Editing a nanobody against a Bacteroidota four-helix bundle protein

The target, a four-helix bundle protein from Bacteroidota or possibly one domain of it: MSGKIERFEDLTCWQSARDLVKLVFIHSRQGELSHDWDMRSQLKRAALSSQNNIAEGFCRYYKNEFIRFLDIAQSSVGEIQSMCYNLEDLDYLPVEAIEEIRSKATETRSRTLGLIRYLSTGRKTSENNPNA

The starting nanobody: EVQLVESGGGVVQPGGSLRLSCVASRISVSINTMAWYRQTPGNQRDWLATIRSDGILKYADSVKGRFTVSRDNAKNTVYLQMNSLRPEDTALYYCRDITQDYWGQGTLVTVSS

In silico complex, binder last:
Amino acid sequence: MSGKIERFEDLTCWQSARDLVKLVFIHSRQGELSHDWDMRSQLKRAALSSQNNIAEGFCRYYKNEFIRFLDIAQSSVGEIQSMCYNLEDLDYLPVEAIEEIRSKATETRSRTLGLIRYLSTGRKTSENNPNA
Amino acid sequence: EVQLVESGGGVVQPGGSLRLSCVASRISVSINTMAWYRQTPGNQRDWLATIRSDGILKYADSVKGRFTVSRDNAKNTVYLQMNSLRPEDTALYYCRDITQDYWGQGTLVTVSS
Repeated sequence: MSGKIERFEDLTCWQSARDLVKLVFIHSRQGELSHDWDMRSQLKRAALSSQNNIAEGFCRYYKNEFIRFLDIAQSSVGEIQSMCYNLEDLDYLPVEAIEEIRSKATETRSRTLGLIRYLSTGRKTSENNPNA
Repeated sequence: EVQLVESGGGVVQPGGSLRLSCVASRISVSINTMAWYRQTPGNQRDWLATIRSDGILKYADSVKGRFTVSRDNAKNTVYLQMNSLRPEDTALYYCRDITQDYWGQGTLVTVSS
């Protein structure tokens, strides 16, 4: 069983972020959310930001840059978590759909923070990104 | 492999009670959002209840006040306590890990007069 990380597609936080993007885009087409262009745009932007910042950080040469991009990614997921309350308050989506987005966002943020913690506690690692 | 195994279904009279169990393996019910669904023949699965990792509970209007979802993290198990059962509650009941999108095989509940 290989757990090797050779490309950003191998990162579980990236995989989770990709799933979050799919959920956000699919659900943005339904319910009252589909009529609120501004909310749809903000959700989509935050979801894409999370996925893309993980990938961009992985491609950076220095470990501190990778960590910085991961922090941006997890913060972008936080925006989605915040907006889930607005979706609920405004009855913009069915409860099940909101919980799908919320639970994937929570997973994505947790996995991204876990990777940050891993990179920050590597005592034998150089300042270089171990995957660059 | 992830498995969700429901149990506790059976035959009960109207007004009765049952408790369903969903034992999980290779996932954590304390970290993932877990839910209960039911399905009658010829229909889609209907969402009933959700228990979030932070402990927040959500219920469909059709079961609110009669059904209670809970979990036991030490046993990696989610429960559905069903009270004041009605014939329309007759269905195949499923446990789902919403976070990872895994489903159990279901347990049959029959409420017959």

The site is a helical surface rich in glutamate. In the starting design, the binder's framework residues Y37 and W47 rest on target E96 and V95, with Y37 also donating a hydrogen bond. From CDR2, R52 lies against target E99 and R102, and K58 reaches target E88. The CDR3 residues R96, I98, T99 and Q100 follow the target from E96 to E107. Numbering runs sequentially along each chain, with no antibody scheme applied.

All structures and outcomes here are computed predictions, and no binding has been measured. Each variant is compared with the current lead, initially the starting design, and every edit is to the binder.

What is the predicted verdict on Q100Y: a help, a hindrance, or neither? A large hindrance. The binder's Q100, in CDR3, hydrogen-bonds to target E107, but with tyrosine there the nanobody has no reliable placement on the target. A rigid aromatic ring may be a poor substitute for a flexible polar chain beside this charged patch.

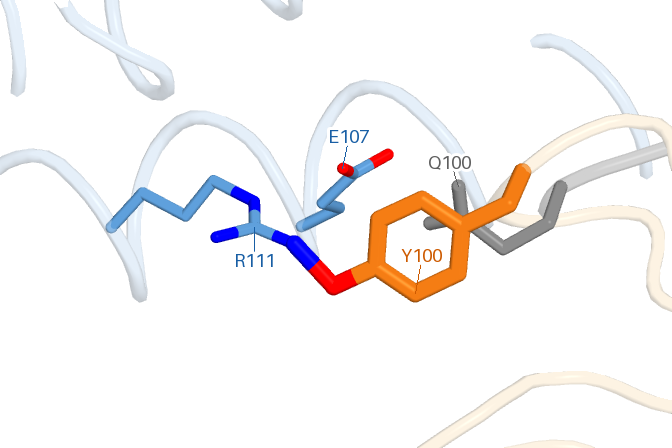
Q100Y is shown near target E107 and R111, with the old side chain in gray, the new one in orange and target residues in blue. In every panel, a dashed line is a polar contact in that particular model; some don't hold up in repeat predictions, and the text doesn't count them.

Is the T33L variant predicted to bind better than the current lead, worse, or the same? Far worse. The binder's T33, in CDR1, only grazes target S103, yet leucine leaves the complex without a dependable arrangement. A light contact need not mean spare room, and the longer side chain may crowd the helix.

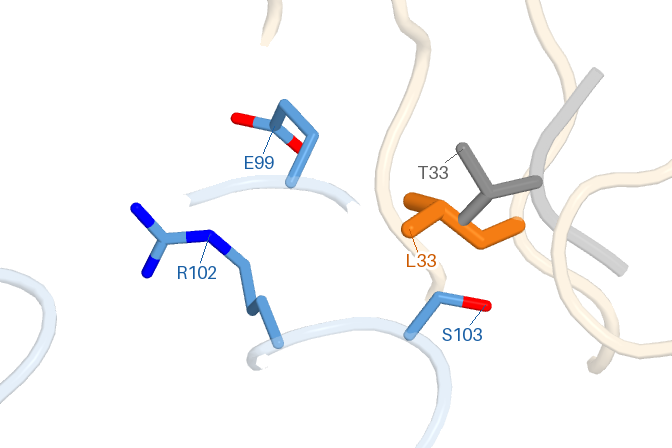
T33L is shown with target E99, R102 and S103.

For predicted binding, is R96K an upgrade or a downgrade? A steep downgrade. The binder's R96 forms salt bridges with target E96 and E100, whereas the lysine variant finds no convincing fit. Both residues are positive, so the likely difference is arginine's longer reach and broad guanidinium group, which can engage neighboring carboxylates together.

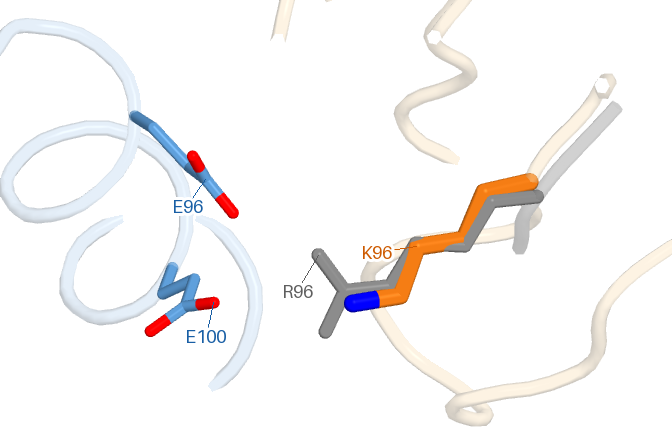
R96K is shown with target E96 and E100.

Does T99W do anything to predicted binding? Yes, it weakens it greatly. The binder's T99 packs against target E107 and makes a backbone hydrogen bond to target K104. With tryptophan, the binding position becomes uncertain. A backbone contact holds the loop close to the helix, which probably leaves little space for so large a ring.

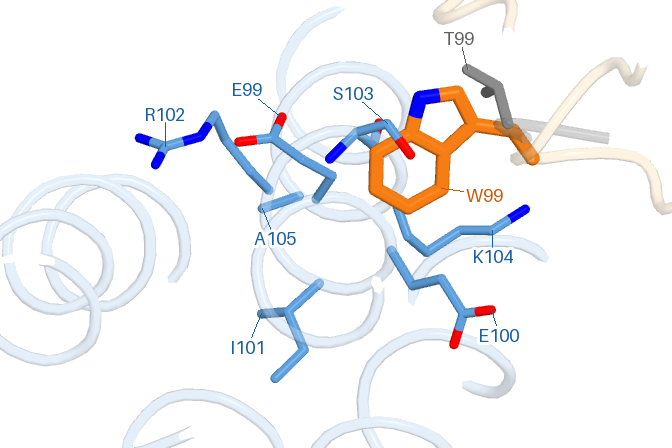
T99W, laid onto the earlier design's pose, is shown with target residues E99 through A105.

Is I98M expected to help, to hinder, or neither? It helps. The binder's I98 packs against target E100 alone, while methionine lies against both E99 and E100 and adds a backbone hydrogen bond to target S103. Its flexible, unbranched chain plausibly settles along the nonpolar stems of the glutamates.

The surroundings shift too. Binder T33 now rests on target S103, K58 reaches target E99, and R52 trades packing against that glutamate for a salt bridge, although binder Q100 loses its hydrogen bond to E107. I98M is carried forward in the current lead.

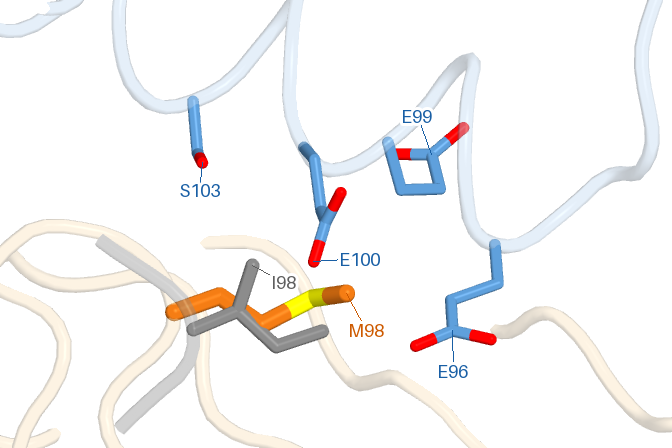
I98M is shown with target E96, E99, E100 and S103.

Does Q100R come out better, worse, or the same in the prediction? Better. The binder's Q100 by now only brushes target E107 and R111. Arginine forms a salt bridge with E107, and binder T99 gains a backbone hydrogen bond to target S103. The new positive charge also sits near target R111, but the attraction appears to outweigh that repulsion. Q100R joins I98M in the current lead.

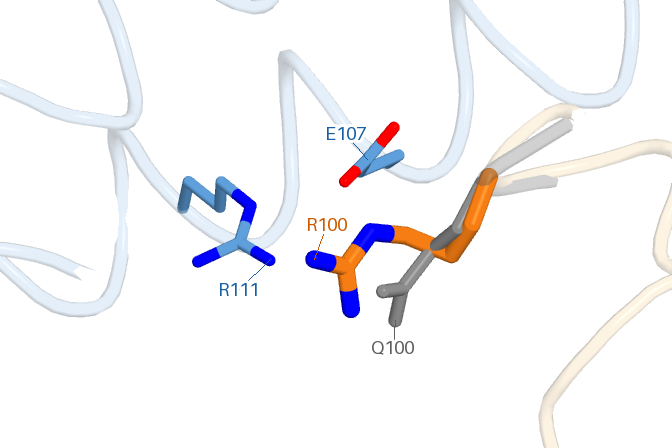
Q100R is shown with target E107 and R111.

Is T99P a computed upgrade or downgrade for binding? An upgrade. The binder's T99 makes backbone hydrogen bonds to target S103 and K104 and packs against E107. Proline keeps the K104 bond and the E107 contact, and packs against S103 in place of bonding to it. Proline has no backbone NH to donate, but its compact ring may compensate by fitting closely and steadying CDR3. The current lead now carries I98M, T99P and Q100R.

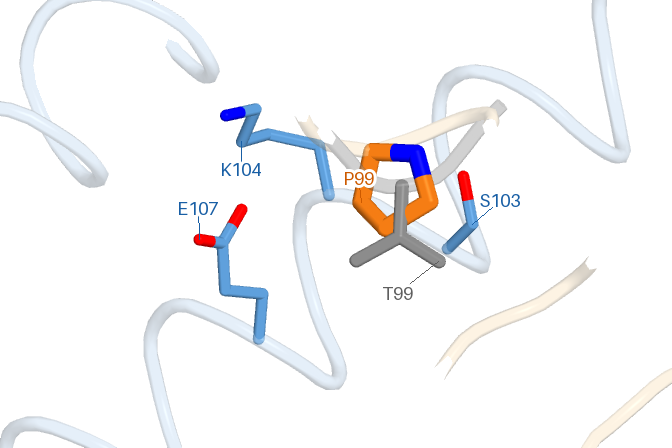
T99P is shown with target S103, K104 and E107.

Does K58E change the expected binding at all? Yes, it weakens it severely. The binder's K58, in CDR2, forms a salt bridge with target E88 and lies against V95 and E99. The glutamate variant has no trustworthy docked position. Reversing the charge removes the partner for E88 and presumably sets up repulsion from this acidic end of the site.

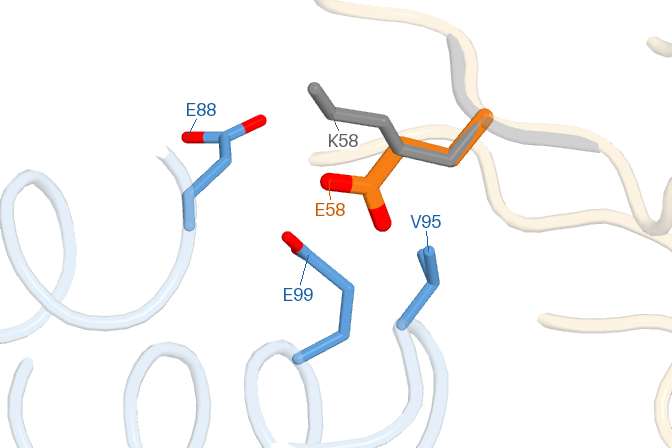
K58E, laid onto the earlier design's pose, is shown with target E88, V95 and E99.

What is the verdict on T33I for modelled binding? A major hindrance. The binder's T33 rests on target S103 in the current lead, and isoleucine leaves the nanobody's placement unresolved. It preserves threonine's branching but is larger and lacks the hydroxyl. Together with leucine, it suggests that added bulk or lost polarity is costly here.

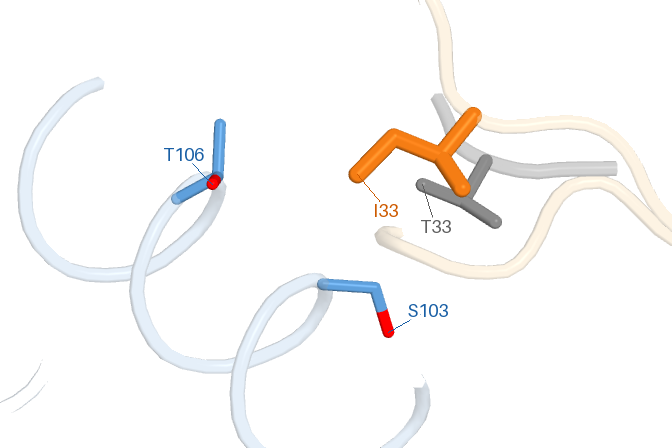
T33I is shown with target S103 and T106.

Is R100E predicted to be better than the current lead, worse, or the same? Much worse. The binder's R100 pairs with target E107 while sitting near the like-charged R111. Glutamate reverses this, pairing with R111 and sitting near E107. Although the exchange looks even, the result implies that E107 is the more important neighbor to complement, perhaps because the adjacent binder P99 also leans on it.

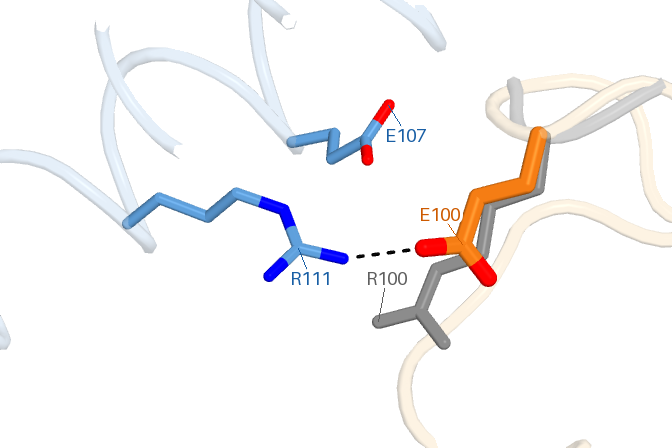
R100E is shown with target E107 and R111.

For expected binding, is P99K an upgrade or a downgrade? A large downgrade. The binder's P99 fits against target S103 and E107, with its backbone bonded to K104, and no credible complex emerges with lysine. A positive charge might seem suited to E107, but the long chain gives up proline's compact shape and could meet repulsion from target K104 or R111.

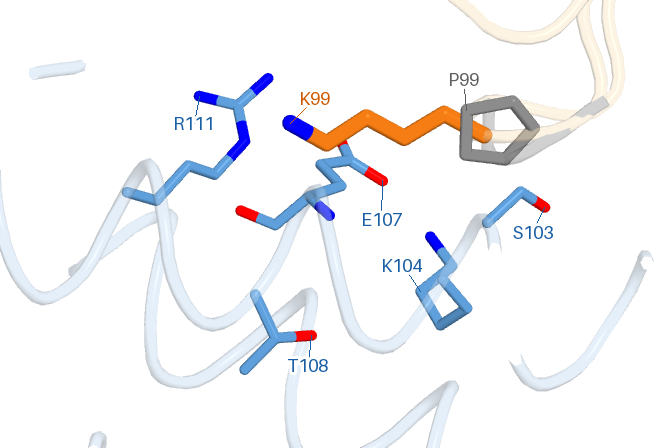
P99K, laid onto the earlier design's pose, is shown with target S103, K104, E107, T108 and R111.

Does P99N have any effect on predicted binding? Yes, it weakens it. Asparagine retains proline's packing against target S103 and the backbone bond to K104, but loses the contact with E107. Elsewhere, binder R52 gains a salt bridge to target E88 and R96 packs against target E100, while K58 slips off target E99. A modest side chain seems to preserve the fit better than lysine does, without matching proline's coverage or rigidity.

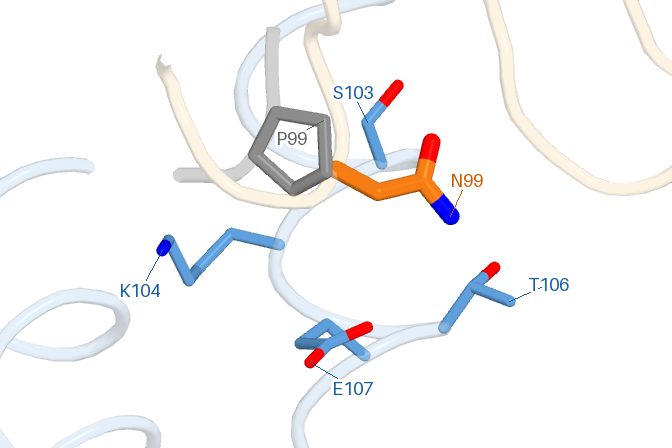
P99N is shown with target S103, K104, T106 and E107.

Would P99W help or hinder binding, according to the prediction? It hinders it badly. Tryptophan keeps the backbone bond to target K104 and the contact with E107, but exchanges proline's packing on S103 for T106. Next door, binder M98 loses touch with target E99. As with the earlier tryptophan at this position, bulk is the likely problem, here apparently disturbing the rest of the loop.

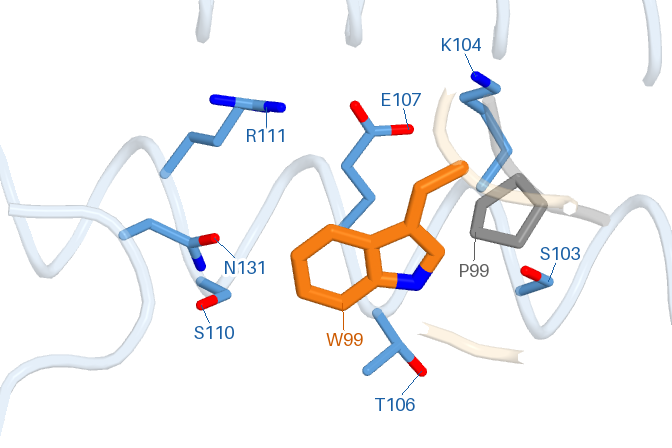
P99W is shown with target S103, K104, T106, E107, S110, R111 and N131.

Is modelled binding better, worse, or the same with M98Y? Far worse. The binder's M98 lies across target E99, E100 and S103, whereas the tyrosine variant cannot be placed with any assurance. A broad, stiff ring probably cannot follow the contour that methionine bends along.

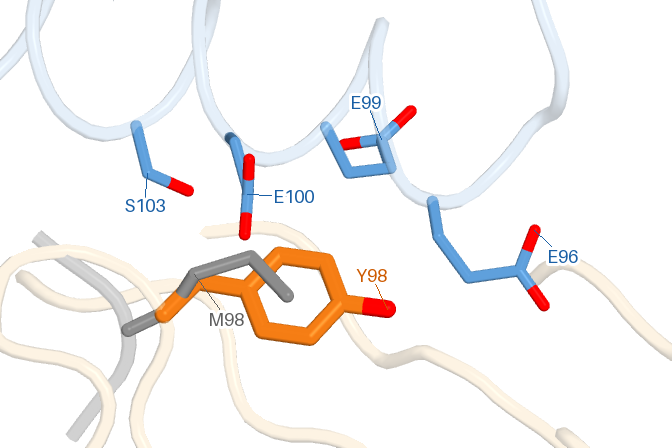
M98Y is shown with target E96, E99, E100 and S103.

Is M98I an upgrade or a downgrade in predicted binding? A sharp downgrade. Restoring the original isoleucine in place of the methionine that spans target E99, E100 and S103 leaves no well-defined complex. The starting design did dock with isoleucine, so context matters. With binder P99 and R100 present, the loop may be less able to accommodate a shorter residue that branches near the backbone.

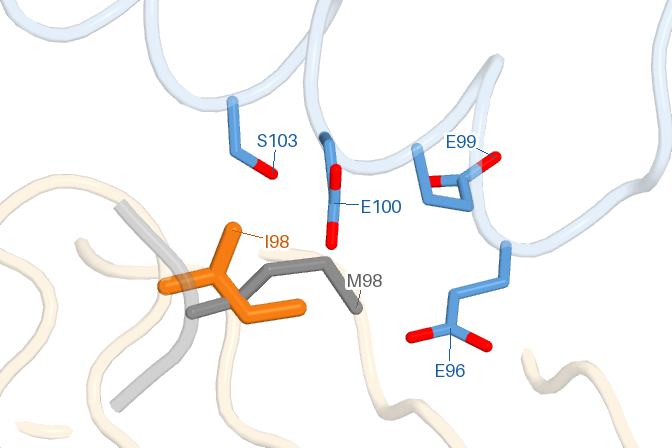
M98I is shown with target E96, E99, E100 and S103.

Does S53E do anything to computed binding? Yes, it strengthens it. The binder's S53, in CDR2, has no consistent contact with the target, and glutamate only just reaches target T106. So faint a contact does not explain the gain. S53E is carried forward in the current lead alongside I98M, T99P and Q100R.

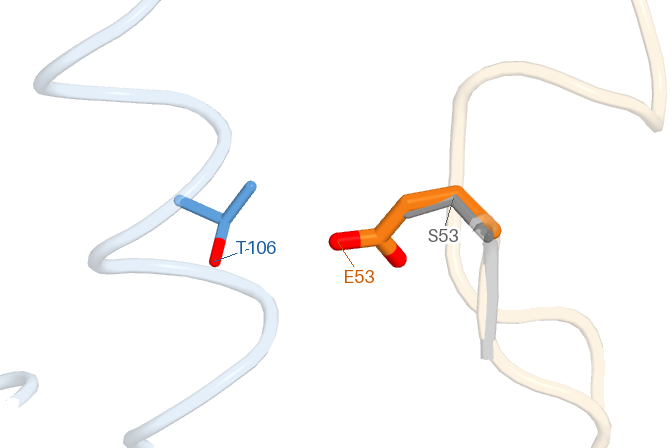
S53E is shown with target T106.

Is T33K a predicted help, a hindrance, or neither? A serious hindrance. In the current lead, the binder's T33 lightly touches target E99 and S103. Lysine could in principle pair with E99, yet the variant has no reliable binding position. Leucine, isoleucine and lysine differ in chemistry but are all larger than threonine, which points to limited space.

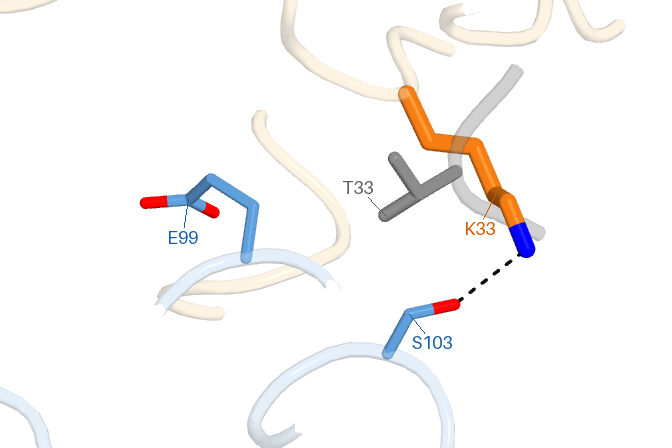
T33K is shown with target E99 and S103.

Is M98S expected to bind better than the current lead, worse, or the same? Much worse. Serine replaces the methionine resting on target E99, E100 and S103, and the arrangement of the complex becomes doubtful. It is probably too short and polar to cover that surface. Considered with tyrosine and isoleucine, this suggests that the position needs both reach and flexibility.

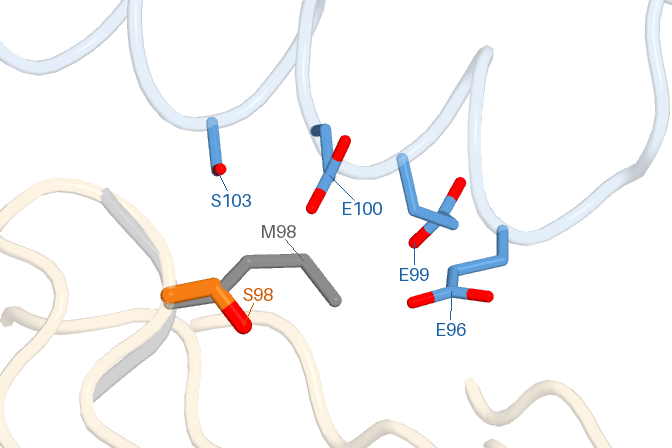
M98S, laid onto the earlier design's pose, is shown with target E96, E99, E100 and S103.

The best design overall carries S53E, I98M, T99P and Q100R. It is predicted to bind far better than the starting nanobody, and its interface is modelled with confidence.

Its sequence: EVQLVESGGGVVQPGGSLRLSCVASRISVSINTMAWYRQTPGNQRDWLATIREDGILKYADSVKGRFTVSRDNAKNTVYLQMNSLRPEDTALYYCRDMPRDYWGQGTLVTVSS

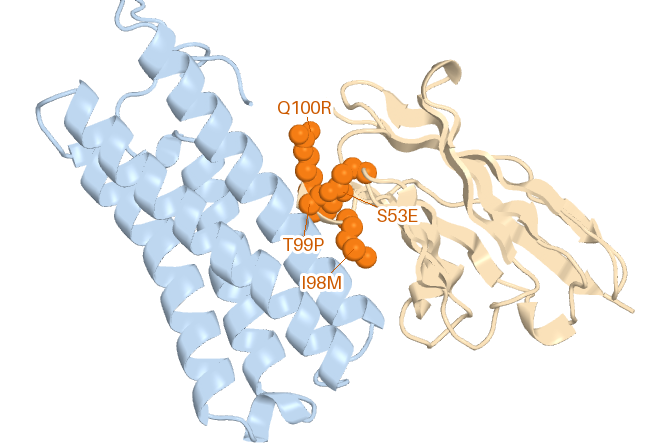
The whole final complex is shown with the target in pale blue, the binder in pale orange and the side chains that differ from the start as orange spheres.

The predictions favor a binder that meets this target's glutamates with well-placed positive charges: K58 for target E88, R52 for E99, R96 for E100 and R100 for E107. Arginine is preferred to lysine at binder position 96. Binder Y37, W47 and T50 support the interface at target V95, E96 and E99, though they and R52 are never varied. Glutamate is favored over serine at binder position 53, for reasons the contacts leave unclear.

In the middle of the site, the predictions favor close fit: a long, flexible methionine at binder position 98 across target E99, E100 and S103, a compact proline at 99 against S103 and E107, and a small threonine at 33. They argue against negative charge at binder positions 58 and 100, aromatic rings at 98 through 100, short or branched replacements for M98, lysine or asparagine in place of P99, and larger side chains at 33.